Substitutions in a minibinder against a GspH/FimT family protein

The target is a GspH/FimT family protein from Enterobacterales, possibly a single domain of it.

Target sequence: FGQQLKALVDYGSDRAVLDGNIVGLVMTADKYRLVTLEDKNGERHWVSLSAGRITTRGDFPPEMHVSLTPQRLAATVTSEPQVLFLPDGEISRFTLALQSRDNAHHFRVVSQG

Starting minibinder: SNSIPVTKAEFDRIAADYPPDAREFLRARIGPDGILDLDTVLREVPRARRQKVLLYLLILAMELFLEKARQ

Here is the predicted structure of the unmutated complex.
Amino acid sequence: FGQQLKALVDYGSDRAVLDGNIVGLVMTADKYRLVTLEDKNGERHWVSLSAGRITTRGDFPPEMHVSLTPQRLAATVTSEPQVLFLPDGEISRFTLALQSRDNAHHFRVVSQG
Amino acid sequence: SNSIPVTKAEFDRIAADYPPDAREFLRARIGPDGILDLDTVLREVPRARRQKVLLYLLILAMELFLEKARQ
């Protein structure tokens, strides 16, 4: 699991630089996927990142309950990415919280930008 | 605060494939109580690498969480 997610993060960061575009990581309670910003009819939309044969999405293990917020965007739109890979190689601020099924363990990770 | 409850033994098992200099750096900052303080780690990492280091530490935390949830 972790190596697969790490490879996806590395790929998203590399694609943002290579394409000169923003790549996003969308995480829900059970799934994650890479998206990119596409301009369509004068409007910008998040679309799934097309990578040919490279896997750009996956499932969190069922034992894991993932909760993610940009601190301003909690629960407003689940289609928007919580982590942005910028074309200059920077990564946006994010907050991640993990909780065990029995509430015995809680991890919180906060990016400060 | 930002911390990962991880012992040195758990870290050695999970981060075995990390580059040796990164492993030594992070391992040295695991306290005797088995706490890795992320704020201290990030303060000592060059600014250009901080967000990527943070994402890798997040993945470490997820692997630890998964291991404990399956016991």
């Amino acid at each position: 699991f972790g190596q697969q997610l790490k490879a996806l993060v590395d790929y998203g960061s590399d694609r943002a630089v290579l394409d000169g575009n923003i790549v996003g990581l969308v995480m829900t309670a059970d799934k994650y996927r890479l998206v990119t910003l596409e301009d369509k009819n004068g409007e910008r939309h998040w679309v799934s990142l097309s990578a040919g044969r490279i896997t750009t999405r996956g499932d969190f293990p069922p034992e894991m309950h993932v909760s993610l917020t940009p601190q301003r965007l909690a629960a407003t739109v689940t289609s928007e990415p919580q982590v942005l890979f910028l074309p200059d190689g920077e990564i946006s601020r994010f907050t991640l919280a993990l909780q065990s099924r029995d509430n015995a363990h809680h991890f919180r990770v906060v990016s400060q930008g | 605060s930002n911390s990962i409850p991880v012992t040195k033994a758990e870290f050695d098992r999970i981060a075995a494939d990390y580059p040796p200099d990164a492993r030594e750096f992070l391992r040295a900052r695991i306290g005797p109580d088995g706490i890795l303080d992320l704020d201290t780690v990030l303060r000592e990492v060059p600014r250009a690498r901080r967000q990527k280091v943070l994402l890798y530490l997040l993945i470490l935390a997820m692997e630890l969480f998964l291991e404990k949830a399956r016991q």

The site lies between the target's N-terminal helix and several strands. It includes hydrophobic residues such as Leu5, Val9, Phe85, Phe94, Leu96 and Phe107, the charged helix residues Lys6, Asp10 and Asp14, and a loop containing Pro61 and Met64. The binder meets it mainly with its fourth, C-terminal helix. All structures and binding effects here are computed, not measured, and may be mistaken.

Each variant is compared with the running best, initially the starting design. Substitutions always refer to the binder.

Phe65Tyr/Leu66Tyr gives a large predicted loss. Both positions lie late in the fourth helix, where Phe65 rests against target Met64, Gln99, Ser100 and His105, and Leu66 against target Phe1, Pro61 and Glu63. The variant cannot be placed reliably on the target. Added bulk or poorly accommodated hydroxyl groups could be responsible, but the two effects cannot be separated.

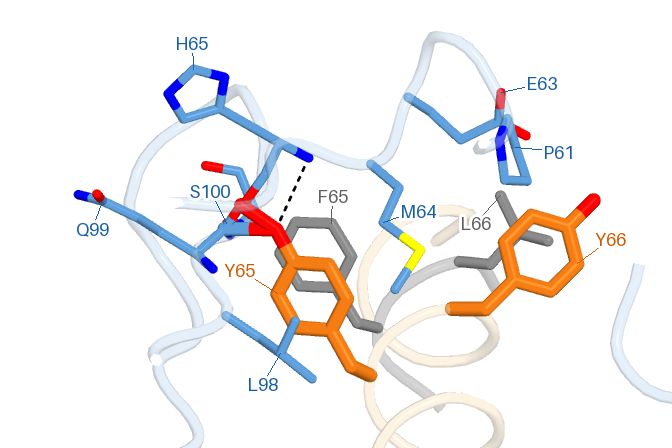
Phe65Tyr/Leu66Tyr near target Pro61, Met64 and Ser100, with old side chains in gray, new ones in orange and target residues in blue. In every panel, a dashed line is a polar contact in that particular model; the text counts only contacts that most of the models share.

Phe65Leu leaves predicted binding about the same. Leucine keeps the ring's partners and also reaches target Leu98 and Phe107, while the binder shifts and its Gln51 loses contact with target Ile91 and Ser111. In this setting a smaller hydrophobic side chain seems adequate. The starting design remains the running best.

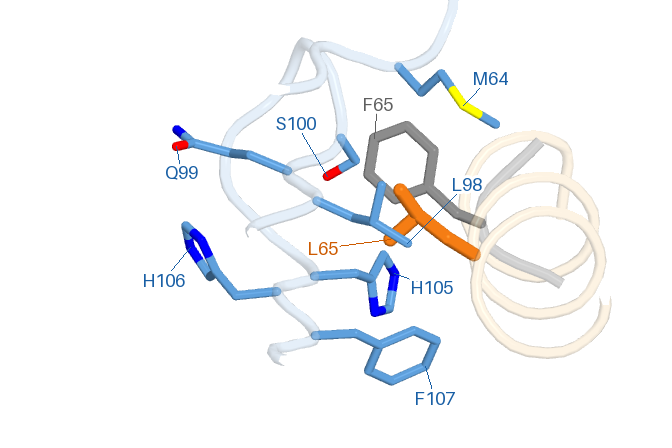
Phe65Leu beside target Met64, Leu98, His105 and Phe107.

Asp17Asn/Leu66Val also makes little predicted difference and is not kept. In a binder loop, position 17 trades a hydrogen bond to target Gln3 for a backbone hydrogen bond and contact with target Lys6. The shorter Val66 retains only target Pro61. One change may offset the other, although the pair cannot establish this.

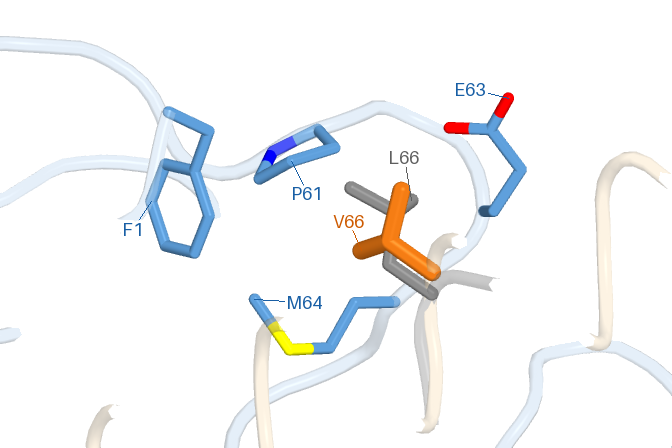
Leu66Val near target Phe1, Pro61, Glu63 and Met64.

With Gln71Glu, predicted binding is essentially unchanged. This is the binder's last residue, and neither side chain makes a lasting contact with the target, so the added negative charge has no evident partner. Gln71 stays.

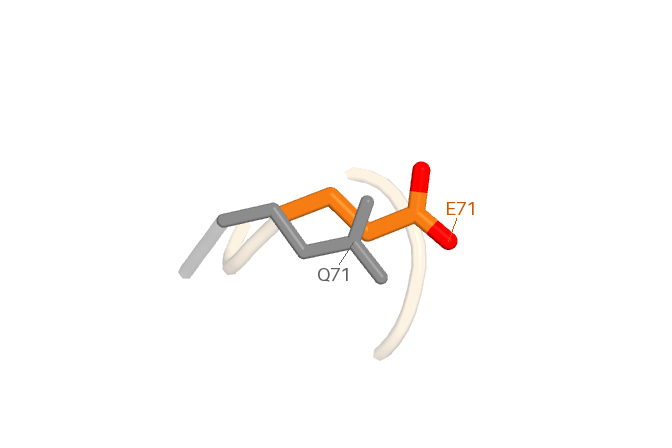
Gln71Glu, with no target residue near enough to be drawn.

Ile59Asn/Glu63Pro is predicted to diminish binding greatly. In the fourth helix, Ile59 lies against target Gly2, Leu5 and Lys6, and the binder's Glu63 hydrogen-bonds to the backbone of Gly2. No dependable arrangement emerges for the variant. Asparagine puts a polar amide in place of a hydrocarbon contact, and proline lacks the backbone NH that a helix needs, so either could contribute.

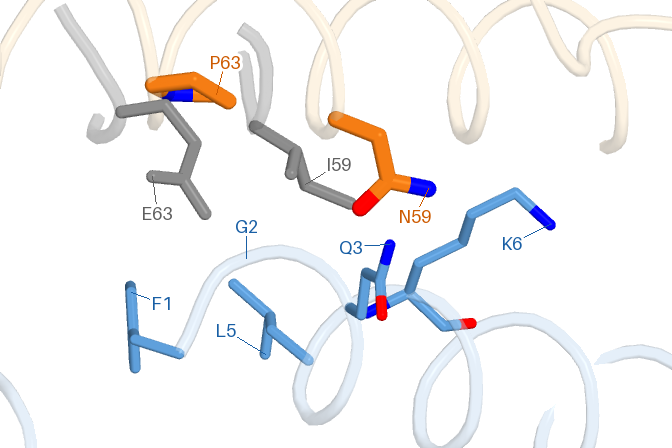
Ile59Asn/Glu63Pro near target Gly2, Leu5 and Lys6.

Leu66Ile produces a predicted loss. Leucine's contacts with target Phe1, Pro61 and Glu63 give way to an uncertain placement of the binder. The two side chains are equal in size, but isoleucine branches next to the backbone, which changes its reach and suits a helix less well. Shape may therefore matter here as well as hydrophobicity.

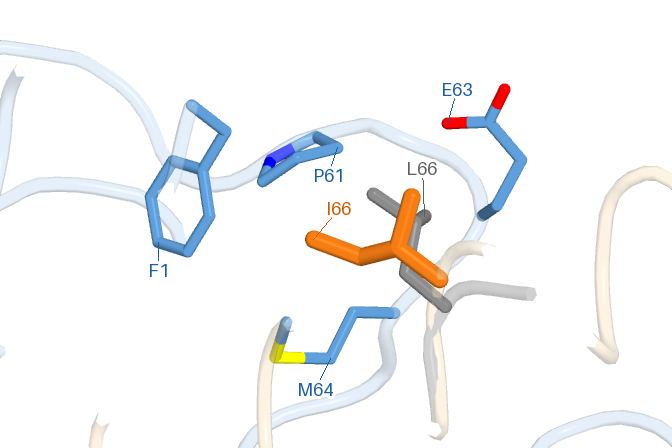
Leu66Ile beside target Phe1, Pro61 and Met64.

Glu63Pro on its own is predicted to diminish binding, again leaving the binder's position unresolved. Proline cannot reproduce the glutamate's hydrogen bond to target Gly2 and probably distorts the helix. The loss is smaller than with Ile59Asn/Glu63Pro, which suggests that Asn59 added a cost in that pair.

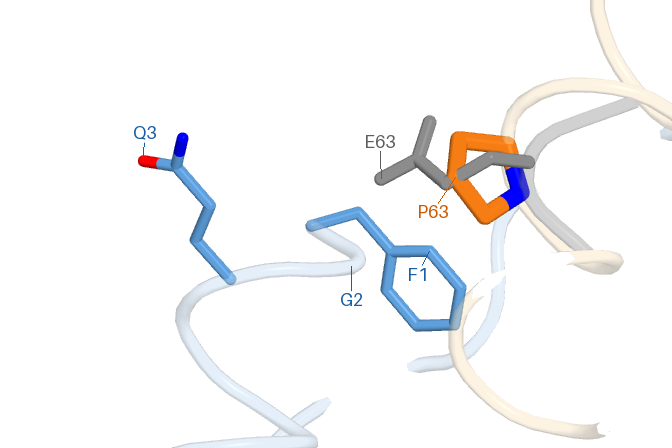
Glu63Pro next to target Phe1, Gly2 and Gln3.

Leu66Ala leads to a predicted loss, with no trustworthy model of the complex. Alanine favors helices, so poor helix formation is an unlikely cause. More plausibly, its methyl group cannot cover the surface around target Phe1 and Pro61 as leucine does.

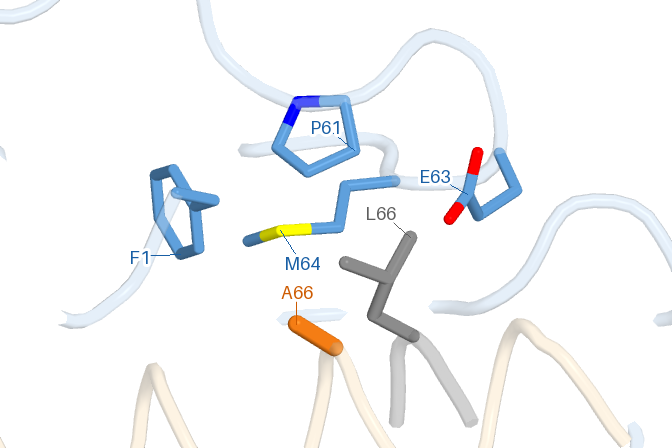
Leu66Ala near target Phe1, Pro61 and Glu63.

Pro5Lys has no appreciable effect on predicted binding. Pro5, in the binder's first strand, touches target Phe107, whereas lysine finds no stable partner. That contact appears dispensable, or is balanced by small gains elsewhere, such as binder Asn2 meeting target Val109. The running best is still the starting design.

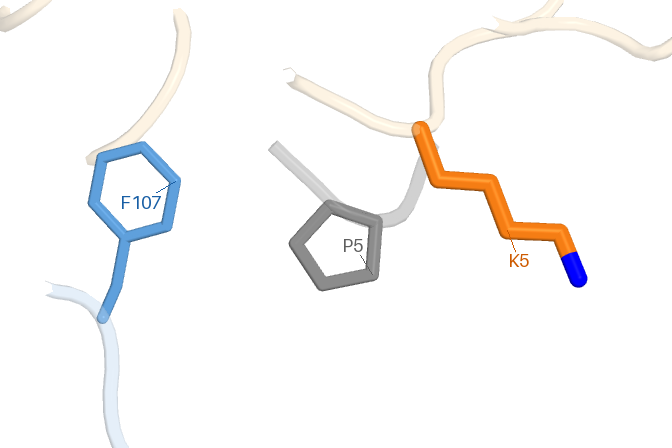
Pro5Lys beside target Phe107.

Lys52Arg/Leu58Ile brings a large predicted gain. Both positions are in the fourth helix. Lys52 forms a salt bridge with target Asp10, and arginine keeps it while adding a salt bridge to Asp14 and a hydrogen bond to Ser13. Its broad guanidinium group is well suited to spanning acidic residues on successive helical turns. Position 58 stays against target Leu96 but exchanges Val109 for Phe94, and binder Gln51 gains hydrogen bonds to the target backbone at Leu84 and Ser92. Neither substitution can be credited alone, and both are carried forward in the new running best.

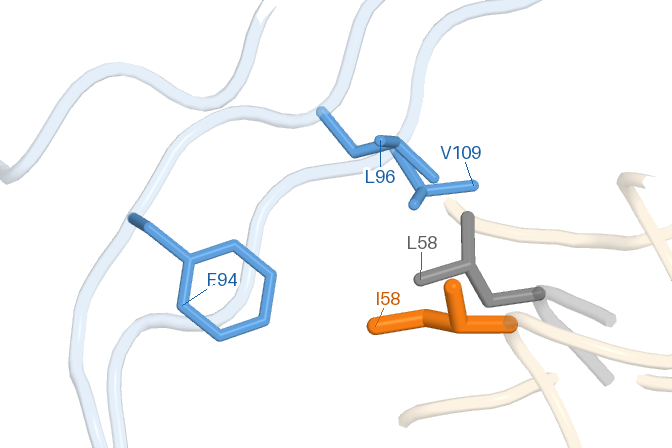
Leu58Ile among target Phe94, Leu96 and Val109.

Ile58Ser causes a large predicted loss. Isoleucine lies against target Phe94 and Leu96, whereas serine reaches only Val109, and the binder's Arg52 also loses its salt bridge to target Asp14. A small polar side chain probably leaves this hydrophobic patch underfilled and gives its hydroxyl little to bond with.

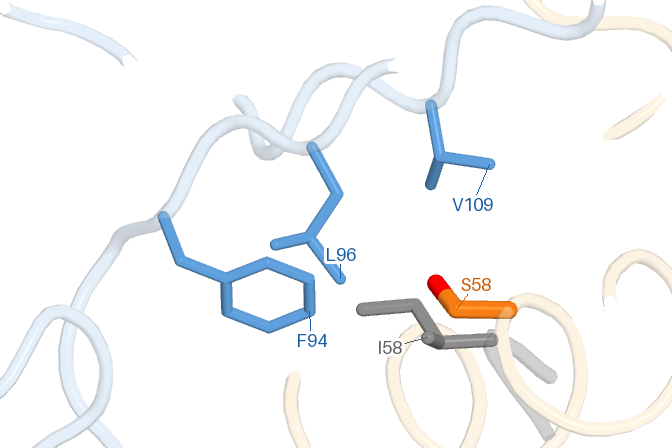
Ile58Ser facing target Phe94, Leu96 and Val109.

Phe65His is predicted to diminish binding. In the running best, Phe65 spreads across target Met64, Leu98, Gln99, Ser100, His105, His106 and Phe107. Histidine keeps only Met64 and Ser100, though it adds a hydrogen bond to the Met64 backbone. That bond apparently does not repay the contact lost with a smaller, more polar ring.

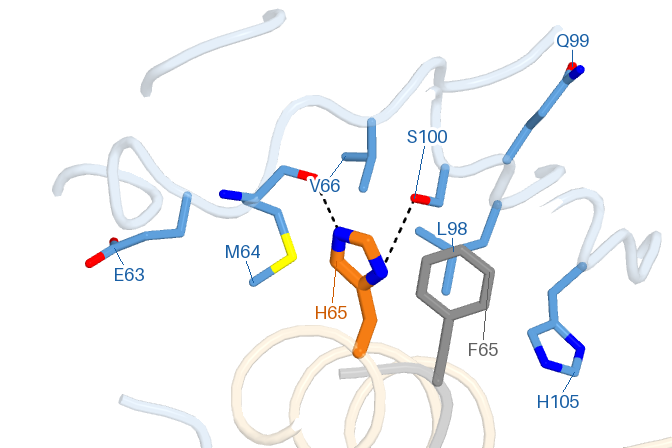
Phe65His near target Met64, Leu98, Ser100 and His105.

Arg47Tyr is roughly neutral for predicted binding and is not adopted. Early in the fourth helix, arginine only grazes target Asp88 and Gly89, and tyrosine just brushes the same loop, including Glu90. Such marginal contact may explain why exchanging a positive charge for an aromatic ring matters so little.

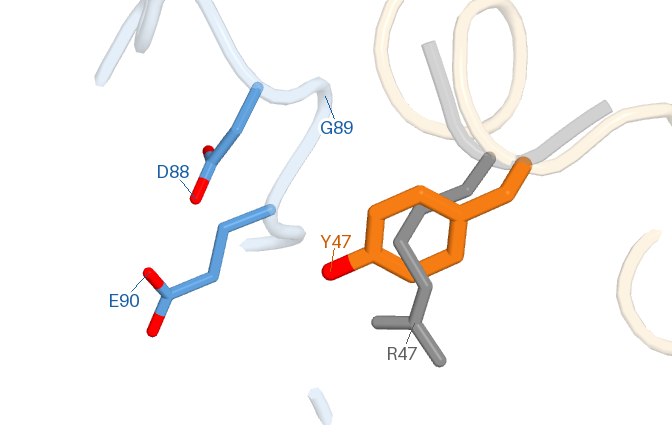
Arg47Tyr near target Asp88, Gly89 and Glu90.

Ala61Gly is predicted to boost binding. Alanine, in the fourth helix, rests on target Phe107, which glycine scarcely reaches. Elsewhere, binder Ile58 gains contact with target Val109, Leu66 with Phe1, and Lys68 with His105. Glycine usually destabilizes a helix, and the local contact does not explain the gain, but removing the methyl group may let neighboring residues settle more favorably. Gly61 joins Arg52 and Ile58 in the running best.

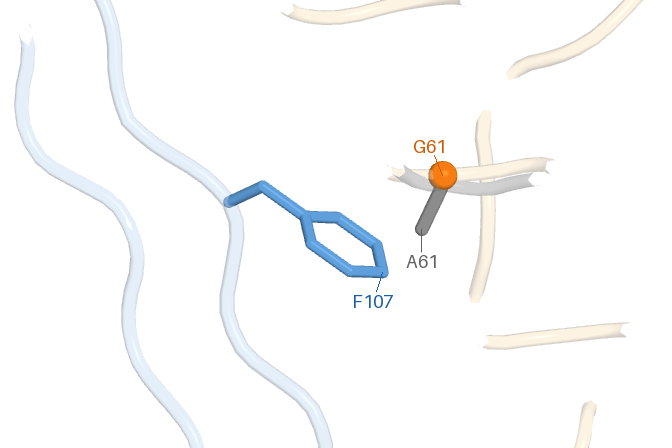
Ala61Gly beside target Phe107.

Arg49Met/Lys68Arg results in a large predicted loss, and the binder's placement becomes uncertain. Both residues belong to the fourth helix. Arg49 has no persistent target contact, while Lys68 lies against target His105 and hydrogen-bonds to it through the backbone. A bulkier arginine could disturb that contact, or Met49 could affect the binder itself, but the cause remains open.

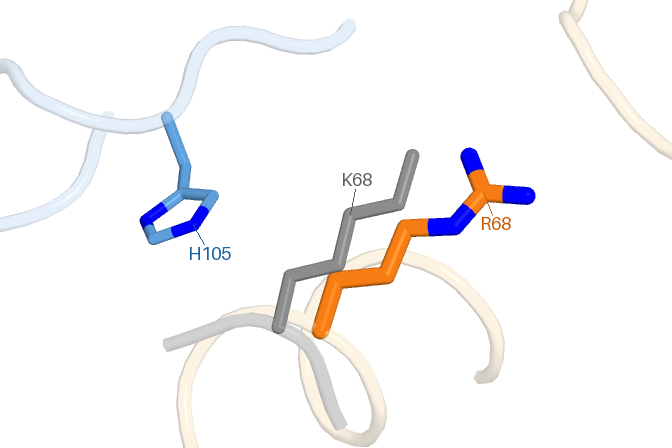
Lys68Arg next to target His105.

Leu66Val is predicted to diminish binding sharply. Leucine now touches target Phe1, Pro61 and Met64, and valine retains only Pro61. Binder Asn2 also loses its hold on target Val110. Shorter reach is a plausible cause, yet valine was tolerated alongside Asp17Asn in the starting design, so its cost seems to depend on the rest of the binder.

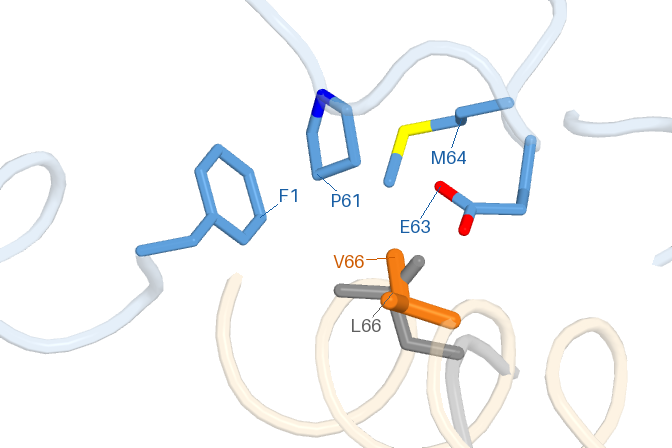
Leu66Val facing target Phe1, Pro61 and Met64.

Phe65Leu, made in the current running best, gives a large predicted loss. Leucine keeps most of the ring's partners but loses target His105 and His106. Along the helix, binder Leu55, Ile59 and Met62 lose target Val83, Gly2 and Leu96 respectively, and new polar contacts from binder Arg50 and Gln51 evidently do not compensate. Since the same substitution was neutral in the starting design, the altered interface may rely more on the full aromatic ring. Phe65 is retained.

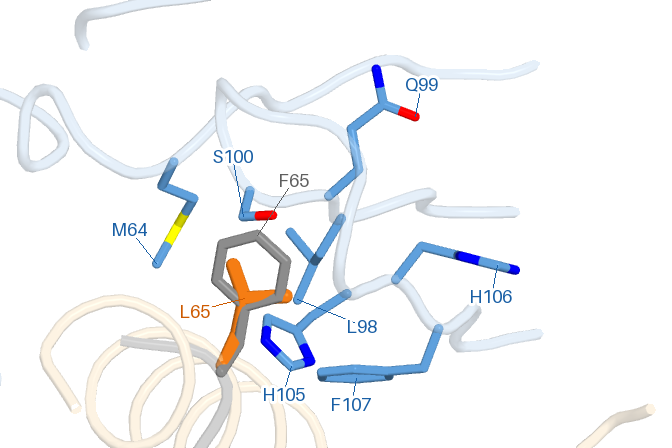
Phe65Leu among target Met64, Leu98, His105, His106 and Phe107.

The best design overall is Lys52Arg/Leu58Ile/Ala61Gly. It shows a large predicted gain over the start, and its interface is modelled with confidence.

Final sequence: SNSIPVTKAEFDRIAADYPPDAREFLRARIGPDGILDLDTVLREVPRARRQRVLLYLIILGMELFLEKARQ

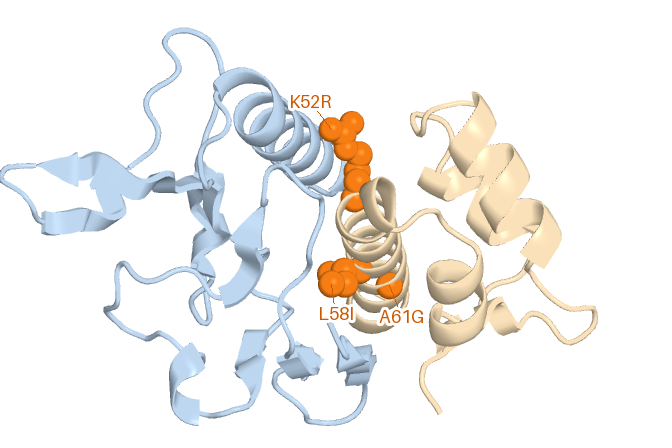
The final complex, with the target in pale blue, the binder in pale orange and side chains that differ from the start as orange spheres.

For this target, the predictions favor a helix with a hydrophobic face bordered by polar contacts. Binder Ile58 covers target Phe94, Leu96 and Val109, and this position calls for a substantial nonpolar side chain. Ile59 lies along the target's N-terminal helix, while Leu55 and Met62 extend the hydrophobic face, although these last two were not varied. Toward the end of the helix, the preference is for phenylalanine at 65, between target Met64 and Phe107, and leucine at 66, against target Phe1 and Pro61. Glycine is preferred to alanine at 61, opposite target Phe107.

At the polar edges, the favored design has Arg52 spanning target Asp10 and Asp14, a choice tested only together with Ile58. Binder Tyr56 hydrogen-bonds to target Asp10, and binder Glu63 to the backbone of target Gly2. Binder positions 5, 47 and 71 tolerate the replacements tried.

The predictions argue against serine at 58, proline at 63, histidine at 65, and shorter or beta-branched residues at 66, as well as the pairs Phe65Tyr/Leu66Tyr, Ile59Asn/Glu63Pro and Arg49Met/Lys68Arg. They also favor keeping the full-sized side chains at 65 and 66 once Arg52, Ile58 and Gly61 are in place, even though smaller ones could be tolerated in the starting design.